# Mutations in a minibinder against a DUF3572 domain-containing protein

The target is a DUF3572 domain-containing protein from Hyphomicrobiales.

Target sequence: MKGPRGMSPEAAEALAIQALSFLAEDSERLTRFFSVTGLDPAGIREASTAPGFLAGVLAYIASDEALATEFIAAASCSPDDIFRAHTALGGQPWEREIP

Starting minibinder sequence: SAREIIERFVREAERVLEEFEPEDPASPANLDVAGAGVDYFRRALRNARGPRDRAFVRRNYRNHRRFLERMARETDDPTARRIYEGELRALEAQ

Modelled complex:
């Protein structure tokens, strides 16, 4: 049974998973992700189980306008979808400063 | 599935780590990373929720600080060093 209108936690997780795939498709993109966020690739397996991991991935993409534009195109989503998914995964209102 | 995609992401991350070469501190890419990290952590520290999330963000913050410190130390380019030192001050002001 489908839930109410808006982004479900399942849809939010799916978008965040698409974001992971998007980052992994390009080694420069993935390297920059680790360098900017300070996430240690050696600890990535443990980090990927953290409750805030997927929300953090979306937050990273949203923080970079060029990257967000590329992701929106690749995922065929809207900028609002990134905000909705981040919120549904437990993030705080963060994206007000991004055009 | 979500689990399968996460496992693939982890494998790609481990592969990237194995292939990583020391980067030129004066490269435009590394200078861009320095500034992007300051912007990212300004929001990430503000938005952290609860002790586990805060600890996770703070660990990553310390890793980025170490990156800035290393780049400033390793570069022979005084313009690049000045930039990294500036970004380090901006990061620590948060």
């Amino acid at each position: 049974m489908k839930g109410p209108r808006g982004m479900s936690p399942e849809a939010a997780e799916a978008l965040a998973i698409q974001a992971l795939s998007f980052l992994a498709e390009d080694s420069e993109r993935l390297t920059r992700f680790f360098s900017v966020t300070g996430l240690d690739p050696a600890g990535i397996r443990e980090a990927s189980t953290a409750p805030g991991f997927l929300a953090g991935v979306l937050a990273y993409i949203a923080s970079d306008e060029a990257l967000a534009t590329e992701f929106i195109a690749a995922a065929s989503c809207s900028p609002d979808d990134i905000f909705r998914a981040h919120t549904a995964l437990g993030g705080q209102p963060w994206e007000r400063e991004i055009p | 599935s979500a689990r399968e995609i996460i496992e693939r992401f982890v494998r790609e991350a481990e592969r990237v780590l194995e292939e990583f070469e020391p980067e030129d501190p004066a490269s435009p890419a590394n200078l861009d990373v320095a500034g992007a990290g300051v912007d990212y952590f300004r929001r990430a520290l503000r938005n952290a929720r609860g002790p586990r999330d805060r600890a996770f963000v703070r660990r990553n913050y310390r890793n980025h600080r170490r990156f800035l410190e290393r780049m400033a130390r390793e570069t022979d380019d005084p313009t690049a060093r000045r930039i990294y030192e500036g970004e380090l001050r901006a990061l620590e002001a948060q």

All structures and binding effects described here come from computation, not experiment.

## 1. V10->D/R49->H/N60->K

The binder mutant V10->D/R49->H/N60->K scores far below the starting sequence, which remains the working design. Originally, binder V10 rests against target I44 and R45, binder R49 hydrogen-bonds to the backbone of target G90, and binder N60 lies against target G38 and L39. The mutant cannot be placed reliably, so its contacts are unknown. New charges at two packing positions may be costly, since a charged group must shed water to enter an interface.

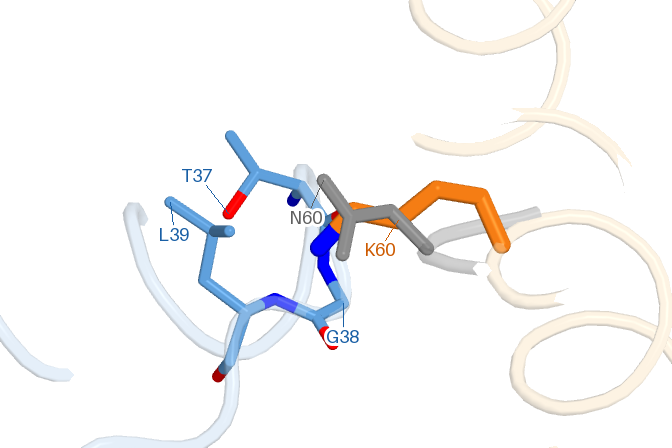
N60->K near target T37, G38 and L39, with the old side chain in gray, the new one in orange and target residues in blue. Here and below, any dashes link polar atoms that lie close in one sampled model; the text goes by what most predictions agree on, which may be fewer bonds.

## 2. Y40->K/R43->I/R49->S

Predicted binding is much weaker with Y40->K/R43->I/R49->S. In the working design, Y40 on helix 2 meets target V36, T37 and Y60, while binder R43 lies against target W94 and pairs with target E97. No dependable pose emerges for the mutant. Removing an aromatic ring and two arginines together plausibly strips too much from this helix and the following loop.

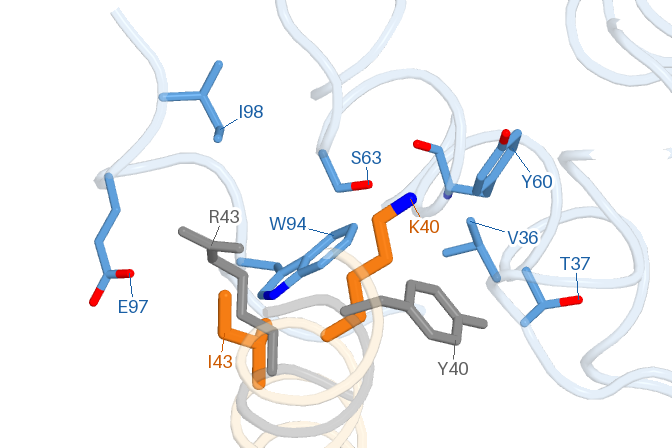
Y40->K/R43->I superimposed on the working design's pose, near target V36, T37, Y60, W94 and E97.

## 3. I6->L/Y40->M/F41->Y

The combination I6->L/Y40->M/F41->Y is expected to hurt. Beforehand, binder I6 touches target I17, and binder Y40 and F41 both contact target T37. Although the replacements remain largely hydrophobic, the modelled placement becomes uncertain. Side-chain shape may therefore matter here, but no single mutation can be blamed.

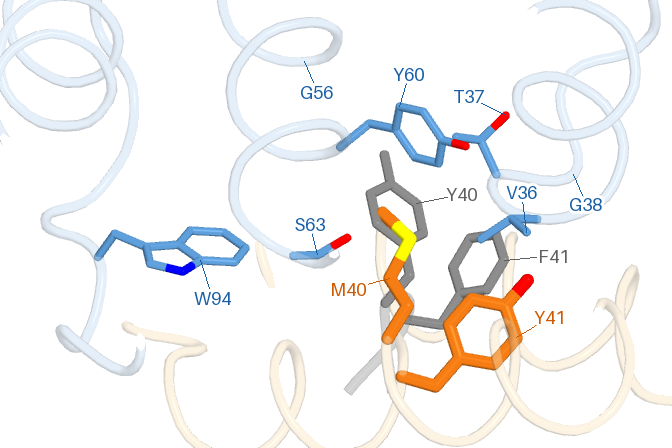
Y40->M/F41->Y beside target V36, T37 and Y60.

## 4. A2->G/E7->A

A2->G/E7->A leaves predicted binding essentially unchanged and is not kept. At the start of helix 1, glycine only grazes target I17, where alanine had packed, and the salt bridge from binder E7 to target R45 disappears. Both contacts appear dispensable.

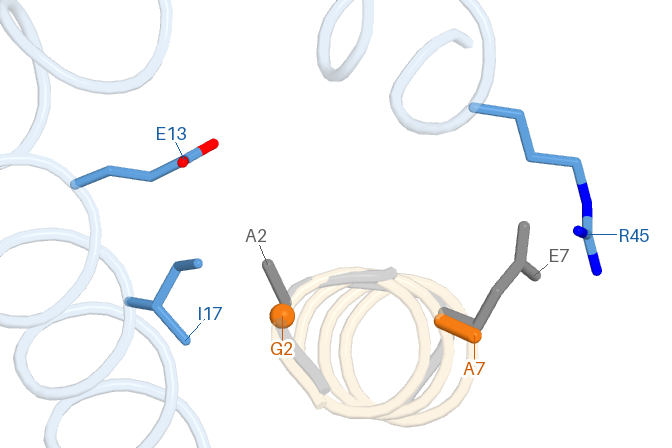
A2->G/E7->A with target E13, I17 and R45.

## 5. F9->E/V33->I

The mutant F9->E/V33->I scores about level with the working design, which is retained. Binder F9 reaches a hydrophobic patch formed by target L20, L30, F33, I44 and F53, whereas glutamate lies against target L20, S21 and A24. Binder I33 preserves valine's contacts with target S35 and V36. Although binder A13 gains target L30, the contacts do not explain why losing so much aromatic packing is tolerated.

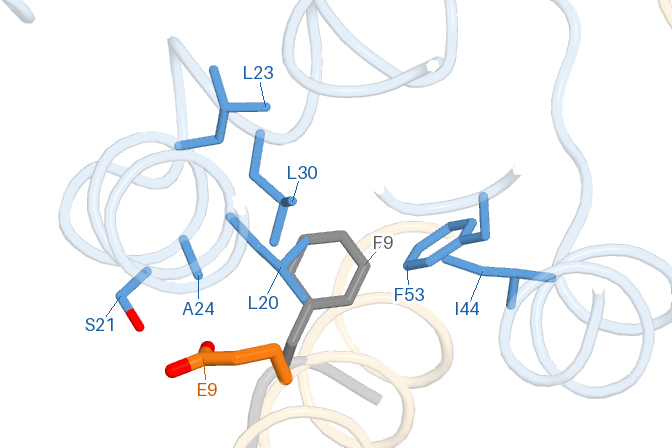
F9->E among target L20, S21, A24, L30, I44 and F53.

## 6. R49->D/R52->V/N60->L

By the model, R49->D/R52->V/N60->L is less likely to bind. The original side chains contact target G90 and Q92, target P51, and target G38 and L39, respectively; the mutant has no trustworthy pose. Aspartate cannot donate the hydrogen bond that binder R49 makes to the target backbone, and leucine lacks the polar amide of binder N60. Either loss could contribute.

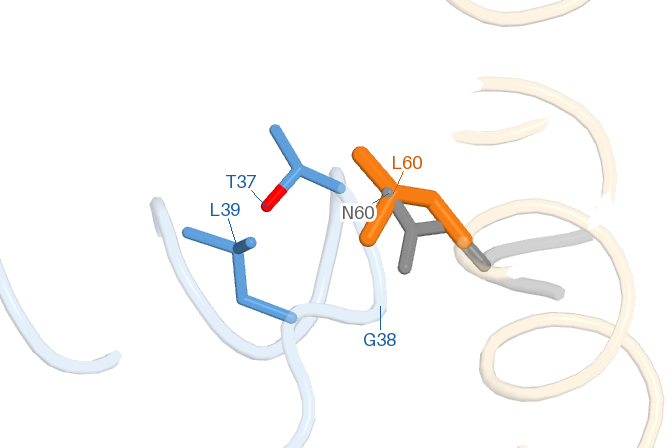
N60->L next to target T37, G38 and L39.

## 7. F41->L/R49->I

F41->L/R49->I is expected neither to help nor to hurt, and is not carried forward. Binder L41 makes only marginal contact with target T37, where phenylalanine had packed. Binder I49 sits against target G90 and G91 without arginine's hydrogen bond. That bond thus seems unnecessary, and its loss alone is unlikely to explain mutants 1, 2 and 6.

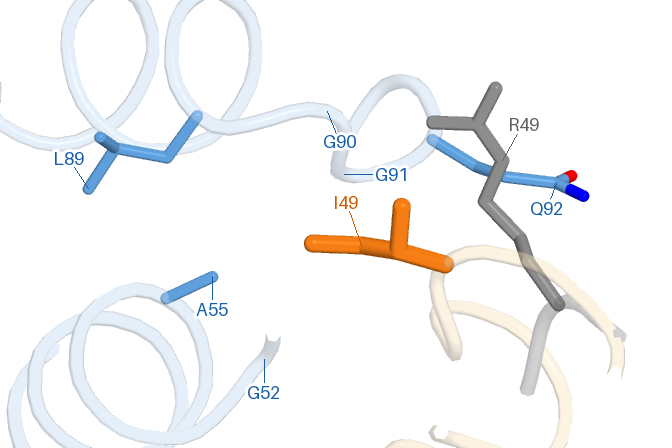
R49->I alongside target G90, G91 and Q92.

## 8. V10->L/E14->K

With V10->L/E14->K, predicted binding stays about the same, and the working design stands. Leucine contacts target I44 and R45 just as valine does, while the charge reversal at binder position 14 removes a salt bridge to target R45. As in mutant 4, an individual ion pair with this arginine appears to add little.

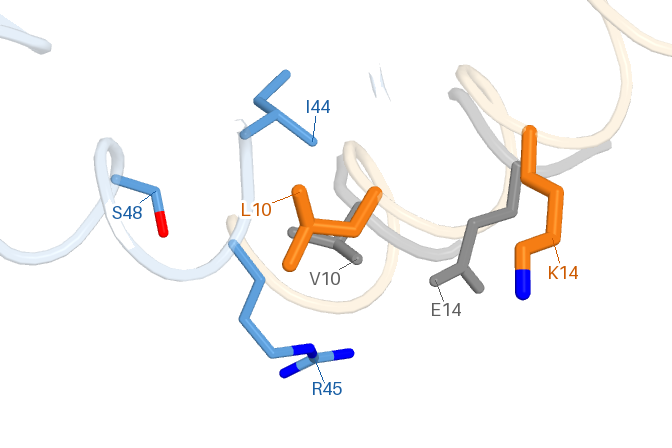
V10->L/E14->K near target I44, R45 and S48.

## 9. F41->H/D53->E

The modelled interface improves with F41->H/D53->E, which becomes the working design. Histidine keeps phenylalanine's packing against target T37 and adds hydrogen bonding to the backbone of target V36 and T37. On helix 3, binder D53 had no stable partner, but the longer glutamate reaches target G52. Binder F9 and F56 also gain target F34 and F53, respectively, although binder E14 and R43 lose their salt bridges. Both the polar ring and the added reach may help; their effects are not separated.

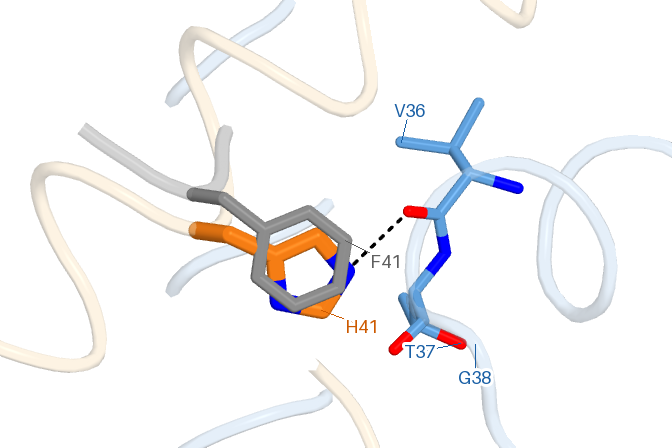
F41->H beside target V36, T37 and G38.

## 10. I6->L/V10->A

I6->L/V10->A scores above the working design, and both mutations are carried forward. Binder L6 contacts target L20 as well as I17, while the smaller A10 gives up target I44 but keeps target R45. Binder A13 gains target P41 and binder E14 recovers its salt bridge, though binder F9 loses target F53. The pair may let helix 1 settle more favorably. I6->L also occurs in mutant 3, which now casts more suspicion on that mutant's helix 2 changes.

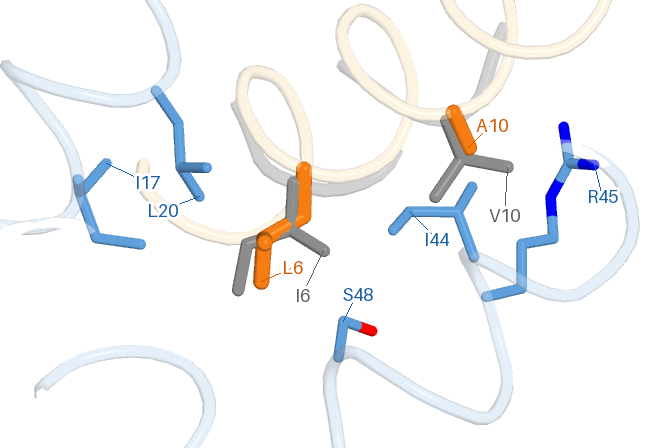
I6->L/V10->A with target I17, L20, I44 and R45.

## 11. I5->V/R52->A/H64->F

Predicted binding is stronger for I5->V/R52->A/H64->F, making it the new working design. Binder V5 adds target L20 to isoleucine's contacts with target I17 and S21. Binder A52 still touches target P51, suggesting that a long, charged side chain is unnecessary there. Binder F64 loses histidine's hydrogen bond to the backbone of target S35 and only skims that region. Elsewhere, binder F9 gains target L23 and F53, and binder E53 gains target A55, while some other packing is lost. The benefit may lie in this redistribution.

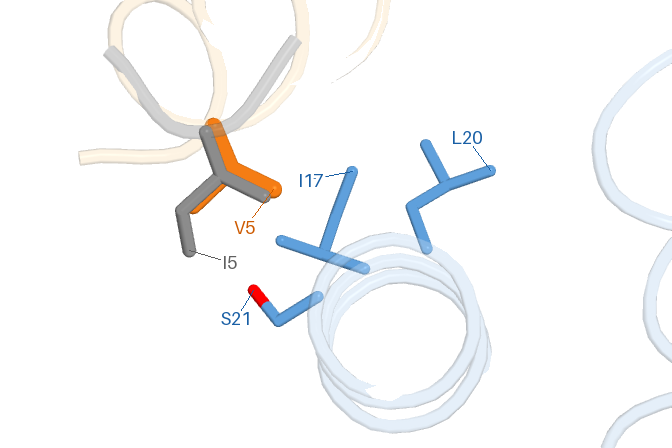
I5->V next to target I17, L20 and S21.

## 12. V5->A/L17->P/Y40->F

The modelled interface deteriorates with V5->A/L17->P/Y40->F. Binder A5 retains target I17 but no longer reaches target L20 or S21, and binder P17 loses leucine's packing against target P41 and A42. Binder F40 keeps the same partners as tyrosine. The damage therefore probably lies in helix 1, where proline may also disturb the helical backbone.

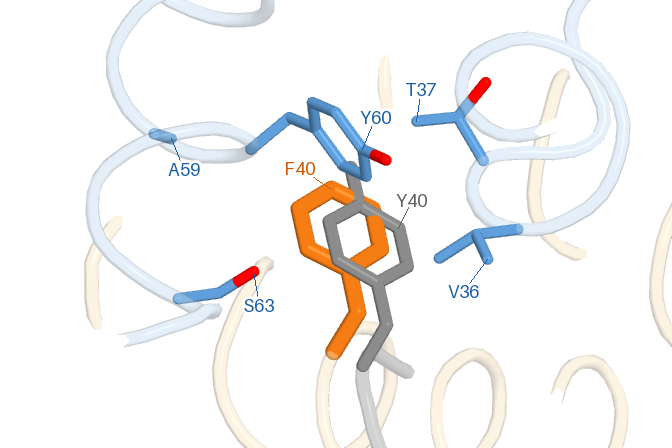
Y40->F among target V36, T37 and Y60.

## 13. A10->D/G37->Y/N63->Y

A10->D/G37->Y/N63->Y is far less likely to bind, according to the model. In the working design, A10 touches target R45, G37 brushes target V36, and N63 hydrogen-bonds to the backbone of target G38. The mutant's position is too uncertain to assign contacts. The tyrosines may lack room, and aspartate at binder position 10 again accompanies a large decline, as in mutant 1.

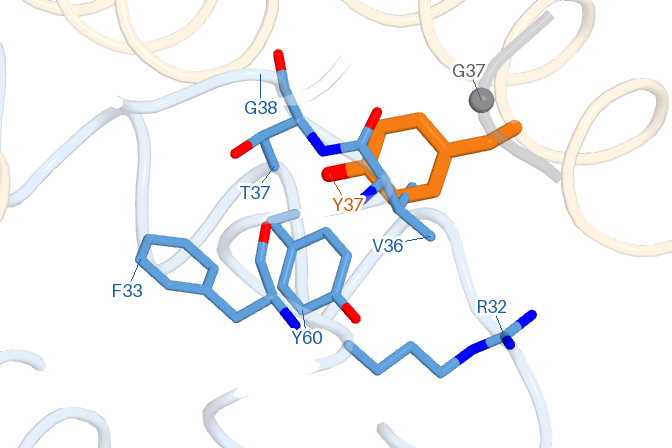
G37->Y overlaid on the working design's pose, near target F33, V36, T37 and Y60.

## 14. R46->V/F64->M

No clear change in predicted binding follows R46->V/F64->M, so neither mutation is kept. Binder position 46 has no persistent target partner with either side chain. Methionine packs against target V36, which phenylalanine only skims, and binder A36 also gains that partner. Extra contact with this valine seems to bring little.

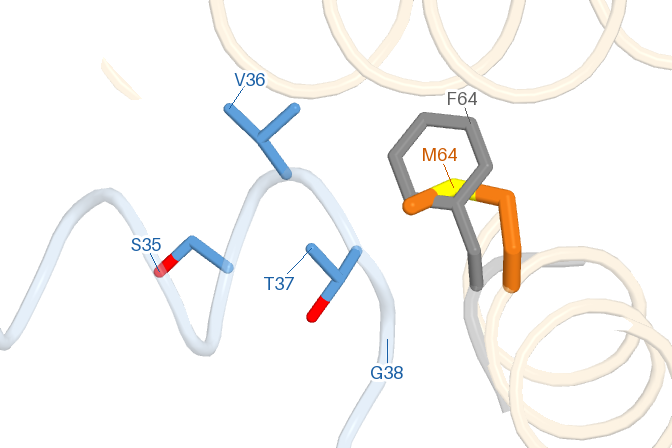
F64->M alongside target S35, V36, T37 and G38.

## 15. E12->M/N60->Y/F64->Y

The mutant E12->M/N60->Y/F64->Y scores far below the working design. Each new side chain keeps its predecessor's partners: target A24 for binder M12, target G38 and L39 for binder Y60, and a light touch along target S35 to G38 for binder Y64. These contacts leave the decline unexplained. Replacement of binder N60 is, however, shared with mutants 1 and 6, hinting that a compact amide suits this target loop.

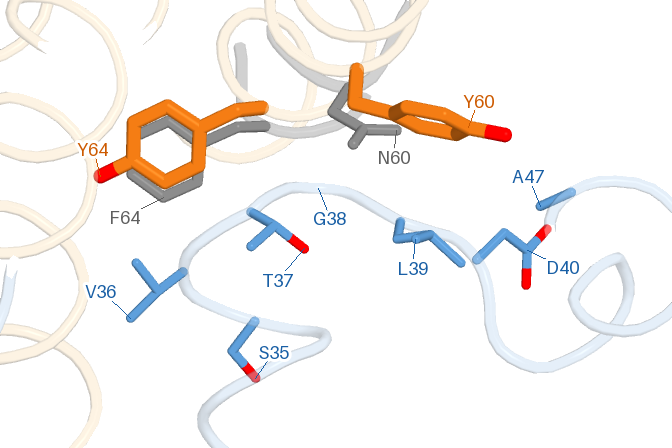
N60->Y/F64->Y near target S35, V36, G38 and L39.

## 16. D32->I/E53->R

D32->I/E53->R is expected to hurt considerably. In the working design, D32 forms a salt bridge with target R32, and E53 lies against target A55 and H86, hydrogen-bonding to the histidine. Neither replacement holds a lasting contact, and binder F9 and F56 also lose some packing. The loss of either acid could be responsible.

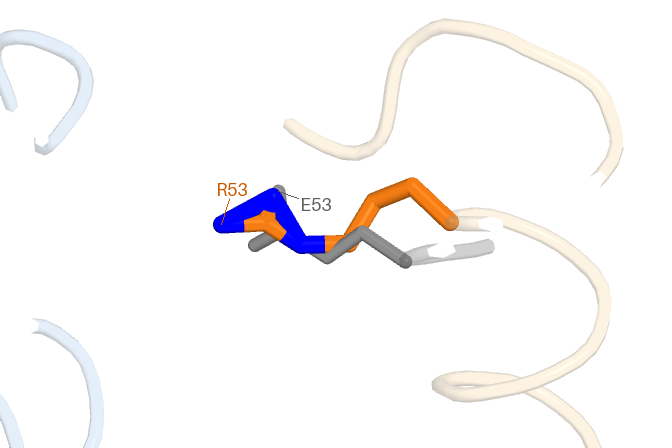
E53->R with the earlier binder superimposed on the mutant's pose and no target residue near enough to draw.

## 17. F56->D/F64->Y

Predicted binding becomes much weaker with F56->D/F64->Y. Binder F56 rests against target L39, F53 and G56, whereas aspartate merely grazes target A50. Nearby, binder A52 and E53 lose target P51 and A55, respectively, although binder Y64 now packs against target V36. Putting a charge in place of a ring on a nonpolar surface is the likelier cause, but F64->Y, also present in mutant 15, may contribute.

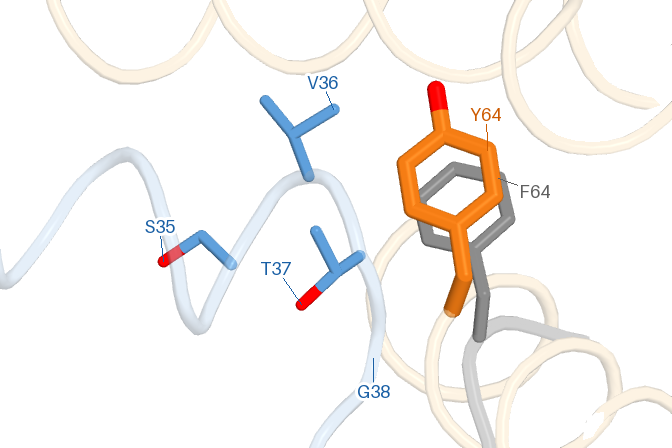
F64->Y beside target S35, V36, T37 and G38.

## 18. L6->H/D32->G/V33->A

By the model, L6->H/D32->G/V33->A is about as likely to bind as the working design, and it is not adopted. Binder H6 keeps target L20 and adds target I17, while binder A33 still meets target S35. Glycine gives up the salt bridge to target R32 at no evident cost, pointing to E53->R as the more probable source of harm in mutant 16.

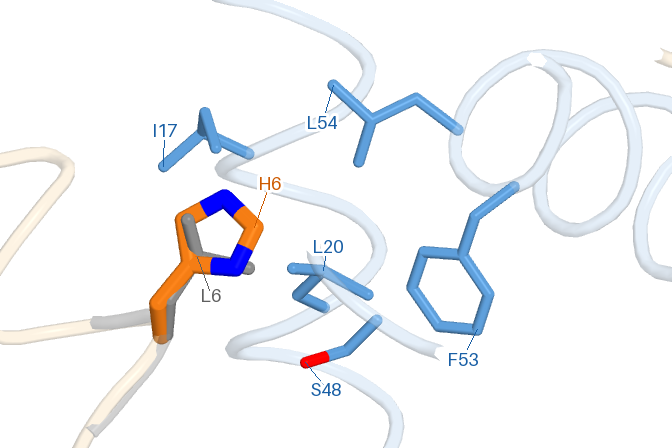
L6->H with target I17, L20 and F53.

## 19. A10->V/E53->G/F64->H

The modelled interface deteriorates sharply with A10->V/E53->G/F64->H. Two of these mutations restore starting residues: binder V10 keeps alanine's contact with target R45, and binder H64, like phenylalanine, only brushes the target. Glycine abolishes the contacts of binder E53 with target A55 and H86. Together with mutant 16, this suggests that the glutamate matters, although the reversions may share the cost.

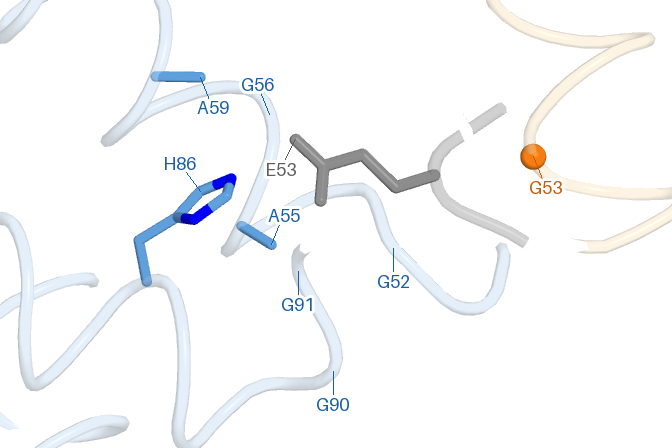
E53->G near target G52, A55 and H86.

## Final design and interface preferences

Mutant 11 is the best design overall. It carries I5->V/I6->L/V10->A/F41->H/R52->A/D53->E/H64->F, scores far above the starting design and has a confidently predicted interface.

Final sequence: SAREVLERFAREAERVLEEFEPEDPASPANLDVAGAGVDYHRRALRNARGPAERAFVRRNYRNFRRFLERMARETDDPTARRIYEGELRALEAQ

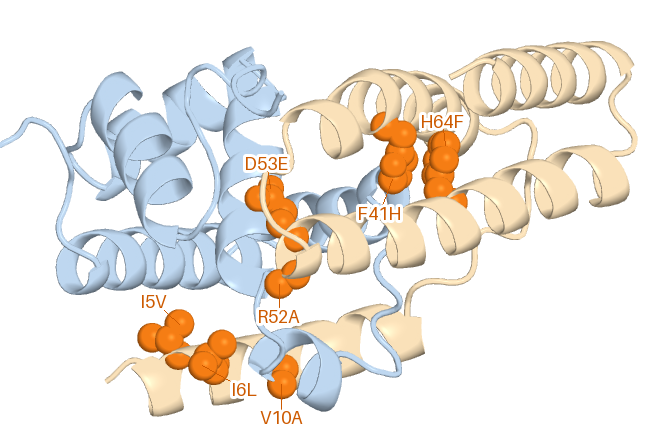
The whole final complex, with the target in pale blue, the binder in pale orange and side chains that differ from the start as orange spheres.

Because every mutant combines mutations, preferences at single positions are inferences. On binder helix 3, the predictions favor glutamate at 53 to reach target A55 and H86, and a hydrophobic ring at 56 against target L39 and F53. They also favor keeping the asparagines at binder positions 60 and 63 beside target G38, with phenylalanine or methionine at 64. On binder helix 2, they favor an aromatic residue at 40 against target V36, T37 and Y60, and histidine at 41 to hydrogen-bond with the target backbone.

On binder helix 1, the favored arrangement places aliphatic V5 and L6 by target L20, a small A10 by target R45, and L17 against target P41 and A42. Binder F9 makes broad contacts, yet its replacement is tolerated in the starting design. The salt bridges from binder E7, E14 and D32 each appear optional.

The predictions disfavor combinations that put aspartate at binder position 10 or 56, arginine or glycine at 53, proline at 17, or bulky tyrosines at 37, 60, 63 or 64, facing the target segment from S35 to L39.